# Side-chain replacements in a minibinder against a SpoIIAA-like protein

The binder covers a largely hydrophobic surface of a SpoIIAA-like protein from Hyphomicrobiales, where helices, strands and loops present aliphatic and aromatic side chains among a few charged ones.

Target sequence: MLAIEKQEEDRVFVHLCGPLNADLMQAGLEDLIEAAEDLTNGTMLYVIDDFEWPTAGALAVELKMMPDLLRLLGKFRKCAVLCDAGWIRKVAEIEGMLIPGLEIKSFVSKDREAAENWLTRA

Starting binder, 69 residues: NDKEFKRKFIAALSLFPGGAILAFAIVKRGIETEEEIMEFFEEALEKVEEFAENDDEEGYKEYLRRLLQ

Backbone model:
């Protein structure tokens, strides 16, 4: 499942749960791009539950859409990633690097309130 | 410049766990320039597309495992 919800205060909620195939990845990424279309300084709350490796087809879809994903990042000033998976914590160390204009920070799932508070800060 | 390109590319890749594996490999292997990153990315995409077309889950899983080493 890859579910996208446009919330209040220019917040986009992203929920990834379980395995993604090509069709689910395509639909979810299109929904994400649409939800962020009118944003210029939004925030993203990204929750990863029950991680499973994507299929080769799903990964191919993600990689083919990289130009769109690069433009998507310009729509946000902050992205909070909630995930308990240990290997994703190693990836989060990479994501902790600041990009001018965009901050990315990871949290364990129990710290959702802290993540939401951090997204609200200027 | 190459540093800014790398940061943005890593961030975009890392939005999803599949791309995050490639992001990890780029950092671990010391790939720094835009040219090097794009060569790595294009090769990865070609391999992943081939695994998908051939329905080769074993090759795909082995490829992912090698990227994480």
């Amino acid at each position: 499942m890859l579910a996208i919800e446009k919330q209040e205060e220019d917040r986009v909620f992203v929920h990834l749960c379980g395995p993604l195939n090509a069709d689910l990845m395509q639909a979810g990424l299109e929904d994400l791009i649409e939800a962020a279309e009118d944003l210029t300084n939004g925030t993203m709350l990204y929750v990863i539950d029950d991680f499973e490796w994507p299929t080769a087809g799903a990964l191919a879809v993600e990689l083919k859409m990289m130009p769109d994903l690069l433009r998507l990042l310009g729509k946000f000033r902050k992205c909070a990633v909630l995930c308990d998976a240990g290997w994703i914590r190693k990836v989060a160390e990479i994501e902790g690097m600041l990009i001018p204009g965009l901050e990315i920070k990871s949290f364990v799932s129990k710290d959702r309130e802290a993540a939401e508070n951090w997204l609200t800060r200027a | 410049n190459d540093k800014e390109f790398k940061r943005k590319f890593i961030a975009a890749l890392s939005l999803f766990p599949g791309g995050a594996i490639l992001a990890f490999a780029i950092v671990k292997r010391g790939i720094e320039t835009e040219e090097e990153i794009m060569e790595f990315f294009e090769e990865a995409l070609e391999k992943v597309e081939e695994f998908a077309e051939n329905d080769d889950e074993e090759g795909y899983k082995e490829y992912l495992r090698r990227l994480l080493q």

Binder helix 1 lies against target M66, L69, L70 and L73, and the following loop and helix 2 reach target L29, F51 and E62. Helix 3 follows the target from A56 to M66, while helix 4 covers target W53 to A56.

All structures are computed, and each binding outcome is a prediction from the modelled interface, not a measurement. Each trial is compared with the working design, the best so far. Residues belong to the binder unless assigned to the target.

## Trial 1: G19→N + A20→G + L45→M

G19→N + A20→G + L45→M likely disfavors complex formation, and strongly. G19, in helix 2, hydrogen-bonds to target E62 through its backbone. Asparagine still bonds there but inserts a side chain against target E62 and M66, possibly crowding the site. In helix 3, M45 loses leucine's contacts with target A60 and K64, while G20 gives up only a marginal contact.

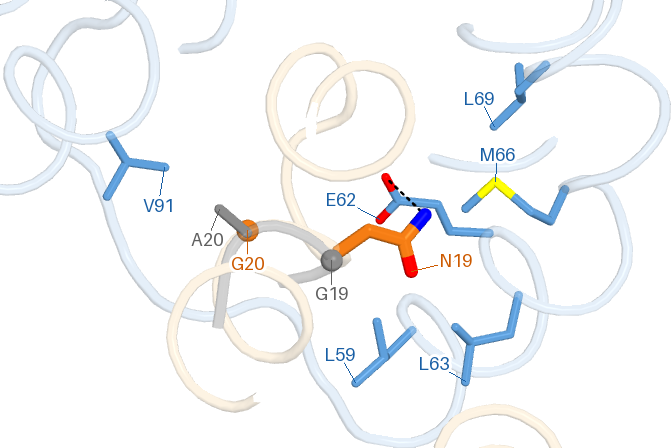
G19→N and A20→G near target E62, M66 and V91, with old side chains gray, new ones orange and target residues blue. These views use one predicted model apiece and draw its polar contacts as dashes; the text follows the consensus of the predictions, so the two can differ.

## Trial 2: F16→V + L45→M

Consider F16→V + L45→M: it is predicted to hurt binding. The loop residue F16 reaches target L2, L29 and E62. Valine meets target M25 and forms a backbone hydrogen bond to target E62, but appears too short to reach the leucines. M45 again loses target A60, so either replacement may contribute.

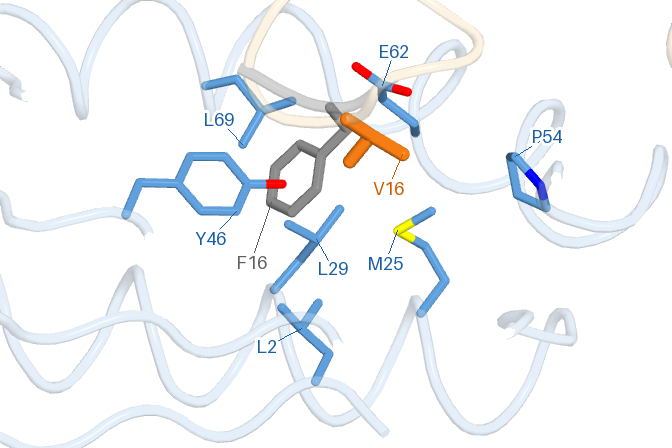
F16→V among target L2, M25, L29 and E62.

## Trial 3: A23→L + L45→V

When introduced into this binder, A23→L + L45→V greatly impairs predicted binding. L23 gives helix 2 a contact with target V91, but the shorter V45 retains only target L63. Helix 1 also loses contacts with target L69 and L70, and these losses plausibly outweigh the gains.

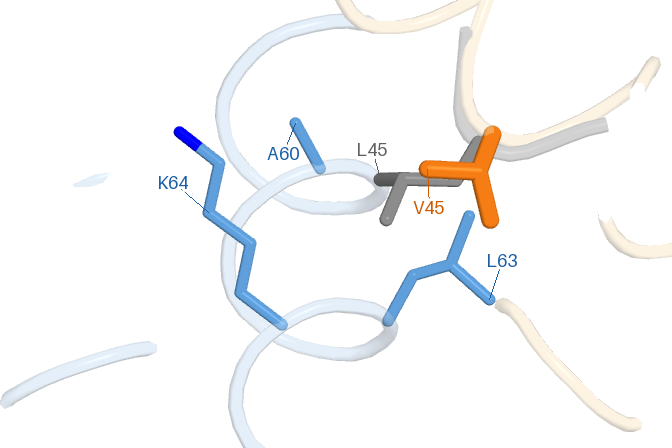
L45→V beside target A60, L63 and K64.

## Trial 4: I10→L + A20→G + F24→Y

The main point about I10→L + A20→G + F24→Y is that it leaves the modelled interaction about the same. All three positions are peripheral here: L10 grazes target E95, and neither G20 nor Y24 holds a contact. This suggests that A20→G was not the main liability in trial 1.

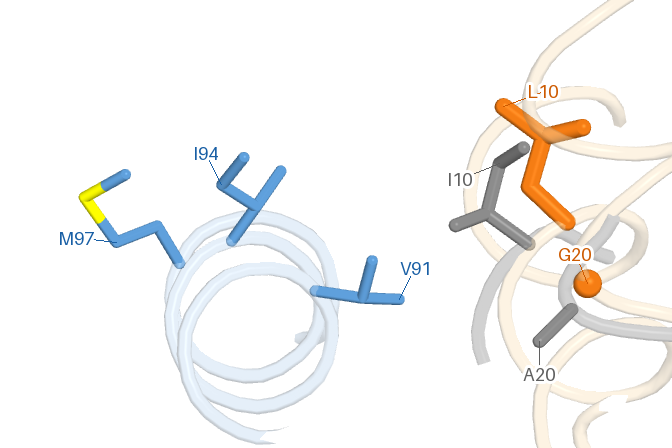
I10→L and A20→G near target V91, I94 and M97.

## Trial 5: K8→Y + L15→G + F41→A

When K8→Y + L15→G + F41→A is introduced, the predicted complex is weaker. G15, ending helix 1, keeps the backbone hydrogen bond to target Y46 but has no side chain for target L69 and L73. A41 surrenders most of the ring's contact with target L63 and M66. Y8 still meets target I99, so lost hydrophobic burial at the other two positions is the likelier cause.

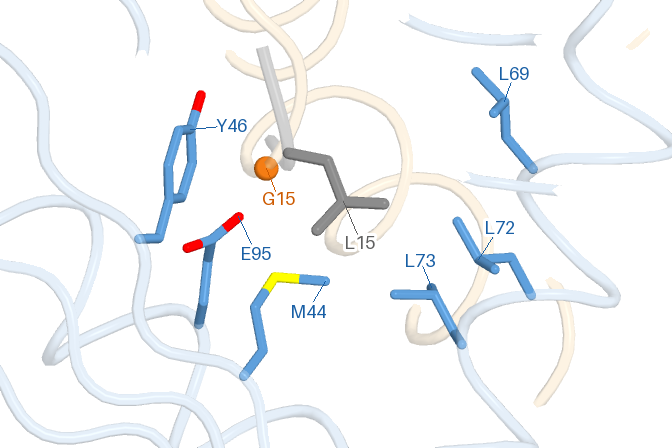
L15→G near target Y46, L69, L73 and E95.

## Trial 6: F16→D + A20→E + L68→M

F16→D + A20→E + L68→M likely disfavors complex formation. D16 abandons target L2 and L29 and sits near target E62, while E20 approaches target E95. Repulsion between carboxylates probably compounds the loss of the ring. In helix 4, M68 exchanges target W53 for target W87.

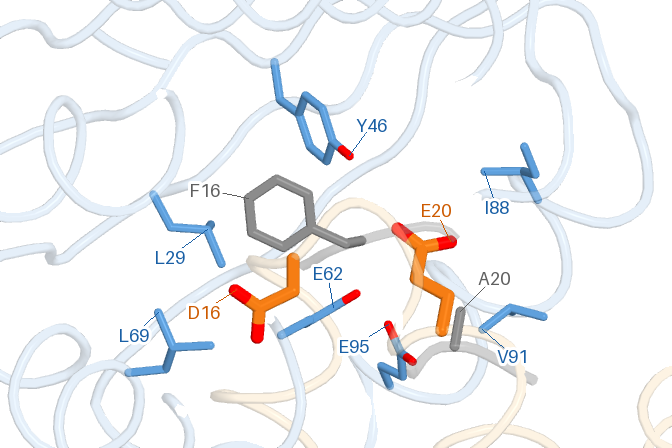
F16→D and A20→E near target L29, E62 and E95.

## Trial 7: K8→M + A12→L + I21→F

Take K8→M + A12→L + I21→F: it is expected to hurt binding. L12 keeps alanine's partners and adds target L73, yet neighboring F9 and L15 lose contacts, as though the extra bulk unseats helix 1. M8 moves from target I99 to target L70, and F21 loses target W87, so the cause is not isolated.

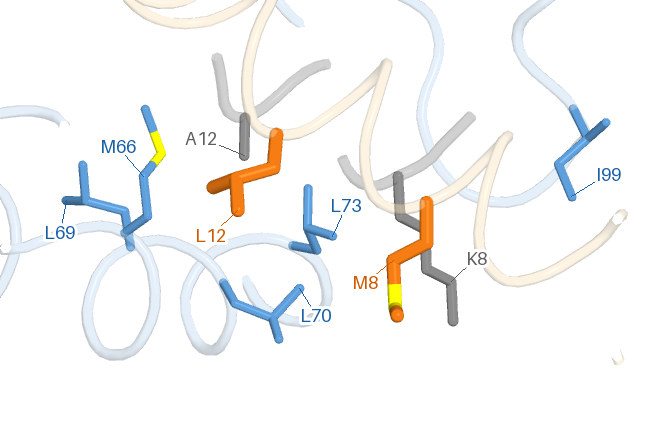
A12→L and K8→M near target M66, L70, L73 and I99.

## Trial 8: F24→D + F41→H + E53→K

In this binder, F24→D + F41→H + E53→K improves predicted binding. H41 preserves ring contact with target L63 and M66 and adds a hydrogen bond to the backbone of target L63. That bond is a plausible source of the gain, although D24, which skims target V91, and K53, which makes no lasting contact, may contribute. All three enter the working design.

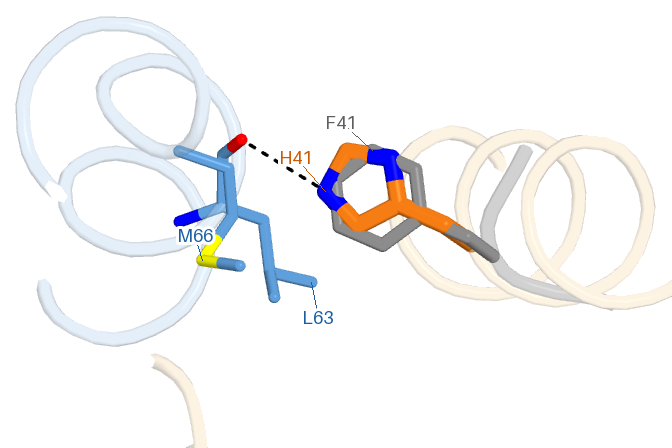
F41→H beside target L63 and M66.

## Trial 9: L15→W + F16→M + A44→Y

The main point about L15→W + F16→M + A44→Y is that it weakens the computed interaction. W15 spreads across target M44, L69, L72 and L73, M16 reaches target L2, L16 and M25, and Y44 meets target L59 and L63. However, G19 loses its bond to target E62 and L22 leaves target L63, suggesting that the added bulk displaces helix 2.

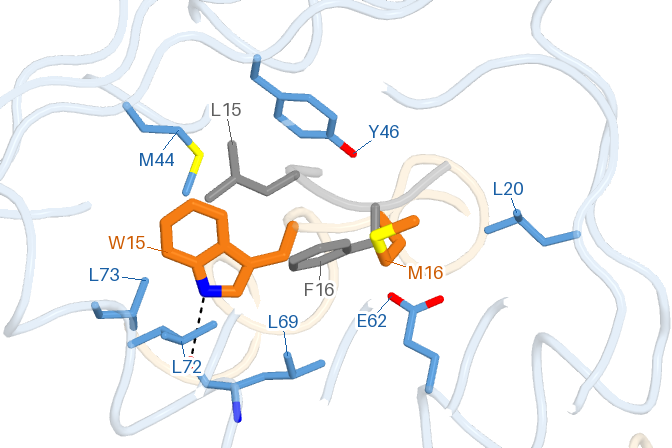
F16→M and L15→W near target M44, Y46, E62 and L69.

## Trial 10: P17→S + A44→P + Y60→F

When P17→S + A44→P + Y60→F is introduced, the modelled complex is far weaker. P17 starts helix 2 against target L16 and F51, contacts that the small, polar serine largely forfeits. P44 remains marginal to the interface, but proline may distort helix 3. F60 keeps tyrosine's packing without its hydrogen bond to the backbone of target P54.

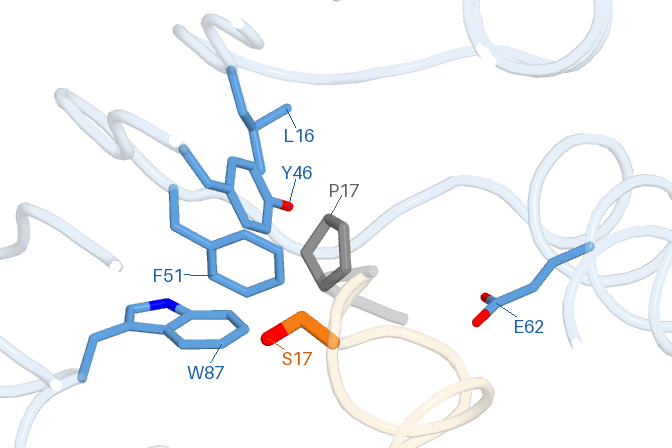
P17→S near target L16, F51 and W87.

## Trial 11: A12→D + L13→E + G19→V

A12→D + L13→E + G19→V likely disfavors complex formation by a wide margin. A12 and L13 both rest against target M66, whereas neither acidic replacement holds a contact, and the binder shifts position. The cost of burying charge in a hydrophobic patch could explain this. V19 keeps the backbone bond to target E62 but adds bulk against target M66.

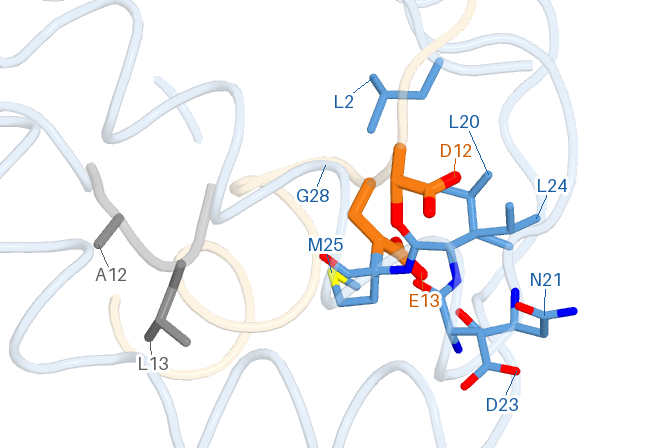
A12→D and L13→E, with the old binder laid onto the new pose, near target L20, D23, L24 and M25.

## Trial 12: I10→V + I21→V

Consider I10→V + I21→V: it leaves predicted binding essentially unchanged. V10 loses contact with target E95, and V21 trades target W53 for target W87. Both positions appear to tolerate a smaller branched side chain.

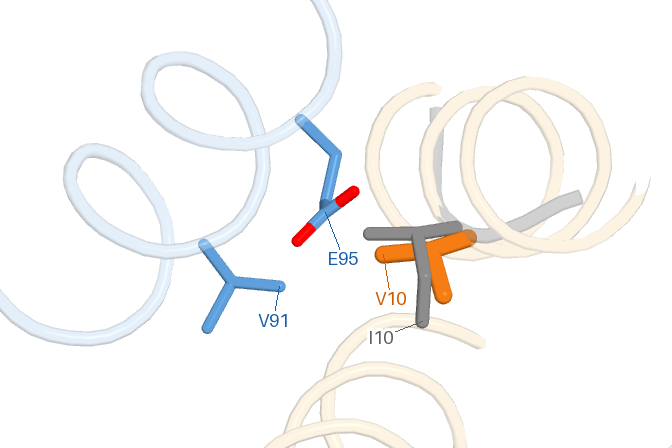
I10→V near target V91 and E95.

## Trial 13: A11→I + Y60→F

When introduced into the working design, A11→I + Y60→F improves modelled binding. A11 scarcely reaches target L73, I99 and I104, whereas isoleucine settles against this hydrophobic cluster. F60 lacks the hydroxyl bond but still covers target P54, T55, A56 and L59. The new packing makes I11 the likelier contributor, though neither replacement is tested alone. Both are carried forward.

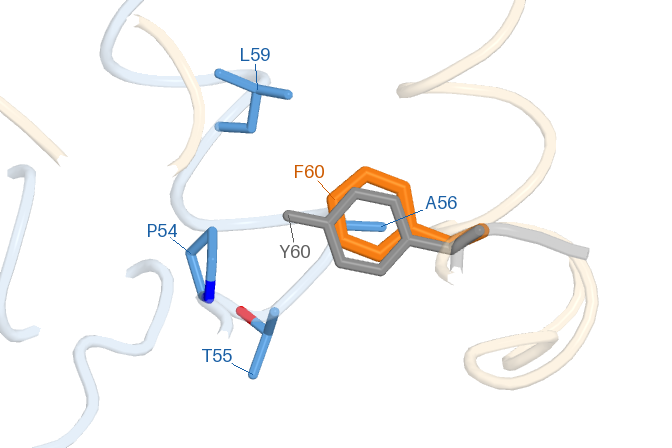
Y60→F against target P54, T55, A56 and L59.

## Trial 14: G18→A + I31→L + E58→D

The finding for G18→A + I31→L + E58→D is that it leaves the predicted interaction much as it was. The added methyl of A18 engages target W53, P54 and L59, where glycine made little contact, while positions 31 and 58 stay off the interface. The contacts do not show why the extra packing brings no gain.

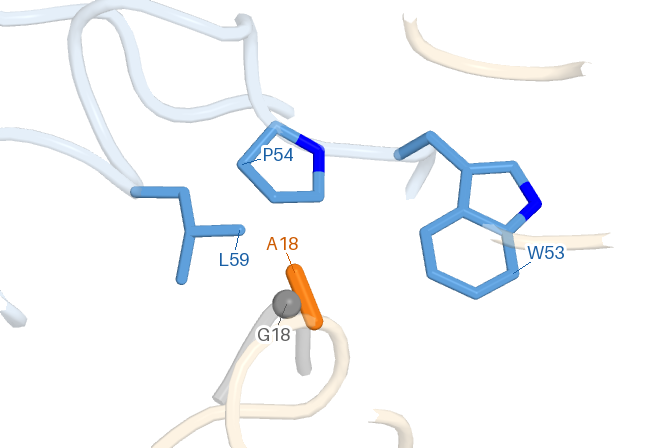
G18→A beside target W53, P54 and L59.

## Trial 15: L15→M + E34→R + E46→R

When L15→M + E34→R + E46→R is introduced, the complex is predicted to be tighter. M15 retains the backbone bond to target Y46, and its flexible side chain meets target L72 in place of target L69. Neither arginine in helix 3 holds a target contact, but making the binder less negative might suit this acidic target. The contributions cannot be separated, and all three join the working design.

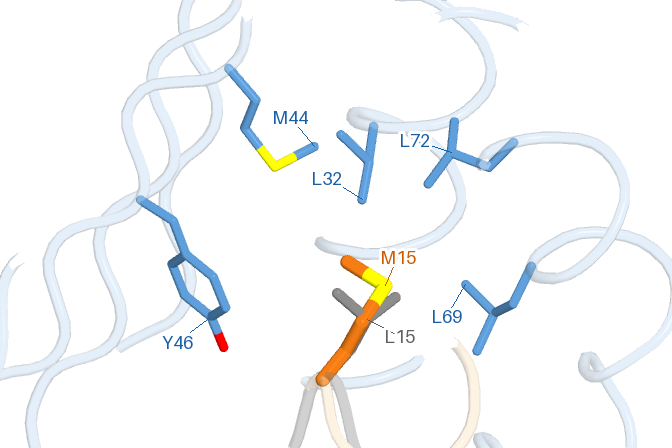
L15→M near target Y46, L69 and L72.

## Trial 16: L13→T + E49→M + E57→Y

L13→T + E49→M + E57→Y likely leaves complex formation largely unaffected. T13 still touches target M66, and M49 stays against target K64 without the salt bridge. Y57 loses glutamate's hydrogen bond to the backbone of target A56 and only brushes the adjacent target loop. These polar links appear dispensable, perhaps because water competes for them.

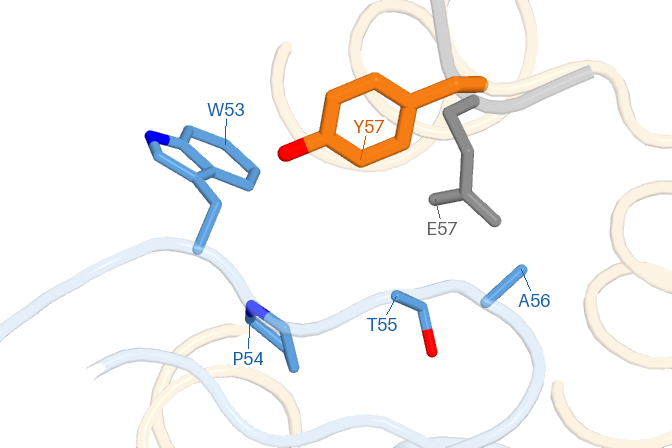
E57→Y near target W53, P54, T55 and A56.

## Trial 17: M15→I + D24→F + L45→K

Take M15→I + D24→F + L45→K: it is predicted to hurt binding severely. I15 exchanges target L72 for target L69. F24 meets target V91 but removes the salt bridge that D24 now makes with target K90. K45 loses target A60 and K64, and its charge probably suits this site poorly, though any of the three may contribute.

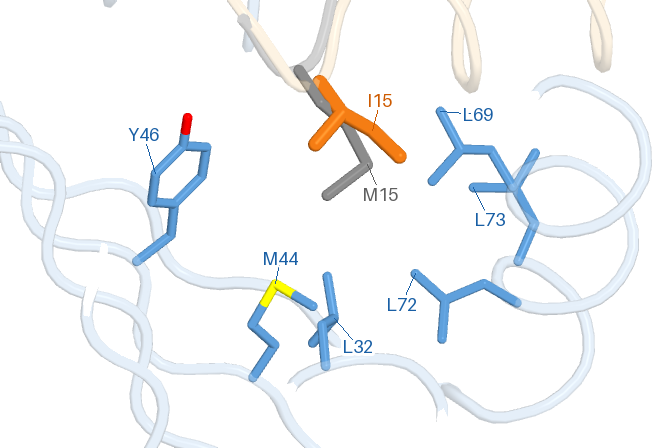
M15→I near target Y46, L69, L72 and L73.

## The final design

The best design is that of trial 15, carrying A11→I + L15→M + F24→D + E34→R + F41→H + E46→R + E53→K + Y60→F. Its predicted binding is far better than that of the starting binder, and its interface is modelled with confidence.

Final sequence: NDKEFKRKFIIALSMFPGGAILADAIVKRGIETREEIMEFHEEALRKVEEFAKNDDEEGFKEYLRRLLQ

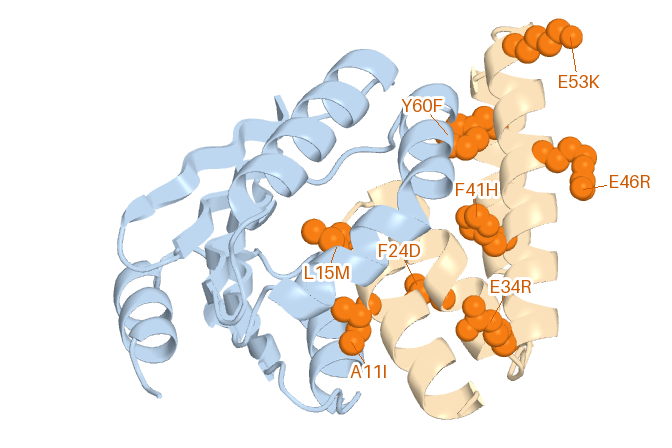
The final complex, with the target pale blue, the binder pale orange and side chains that differ from the start as orange spheres.

## What this target wants from a binder

The predictions favor a closely fitted hydrophobic face, although the preferences are inferred from replacements made in groups. On helix 1, they favor isoleucine at 11 against target L73, I99 and I104, a small alanine at 12 against target M66, L69 and L70, and methionine at 15 beside target L72. The following turn does best with an aromatic F16, a compact P17 and glycine at 19. Backbone hydrogen bonds from positions 15 and 19 tie this region to target Y46 and E62.

On helix 3, the favored residues are histidine at 41, which both packs and hydrogen-bonds at target L63, and leucine at 45, the only residue tried there that spans target A60, L63 and K64. Helix 4 supplies an aromatic ring at 60, which needs no hydroxyl. Positions 10, 49 and 57 appear more permissive.

The predictions argue against acidic residues at 12 or 16, larger side chains at 12 or 19, loss of the ring at 16 or 17, and replacement of L45. Added bulk appears useful where it fills open space, and costly where it displaces neighboring contacts.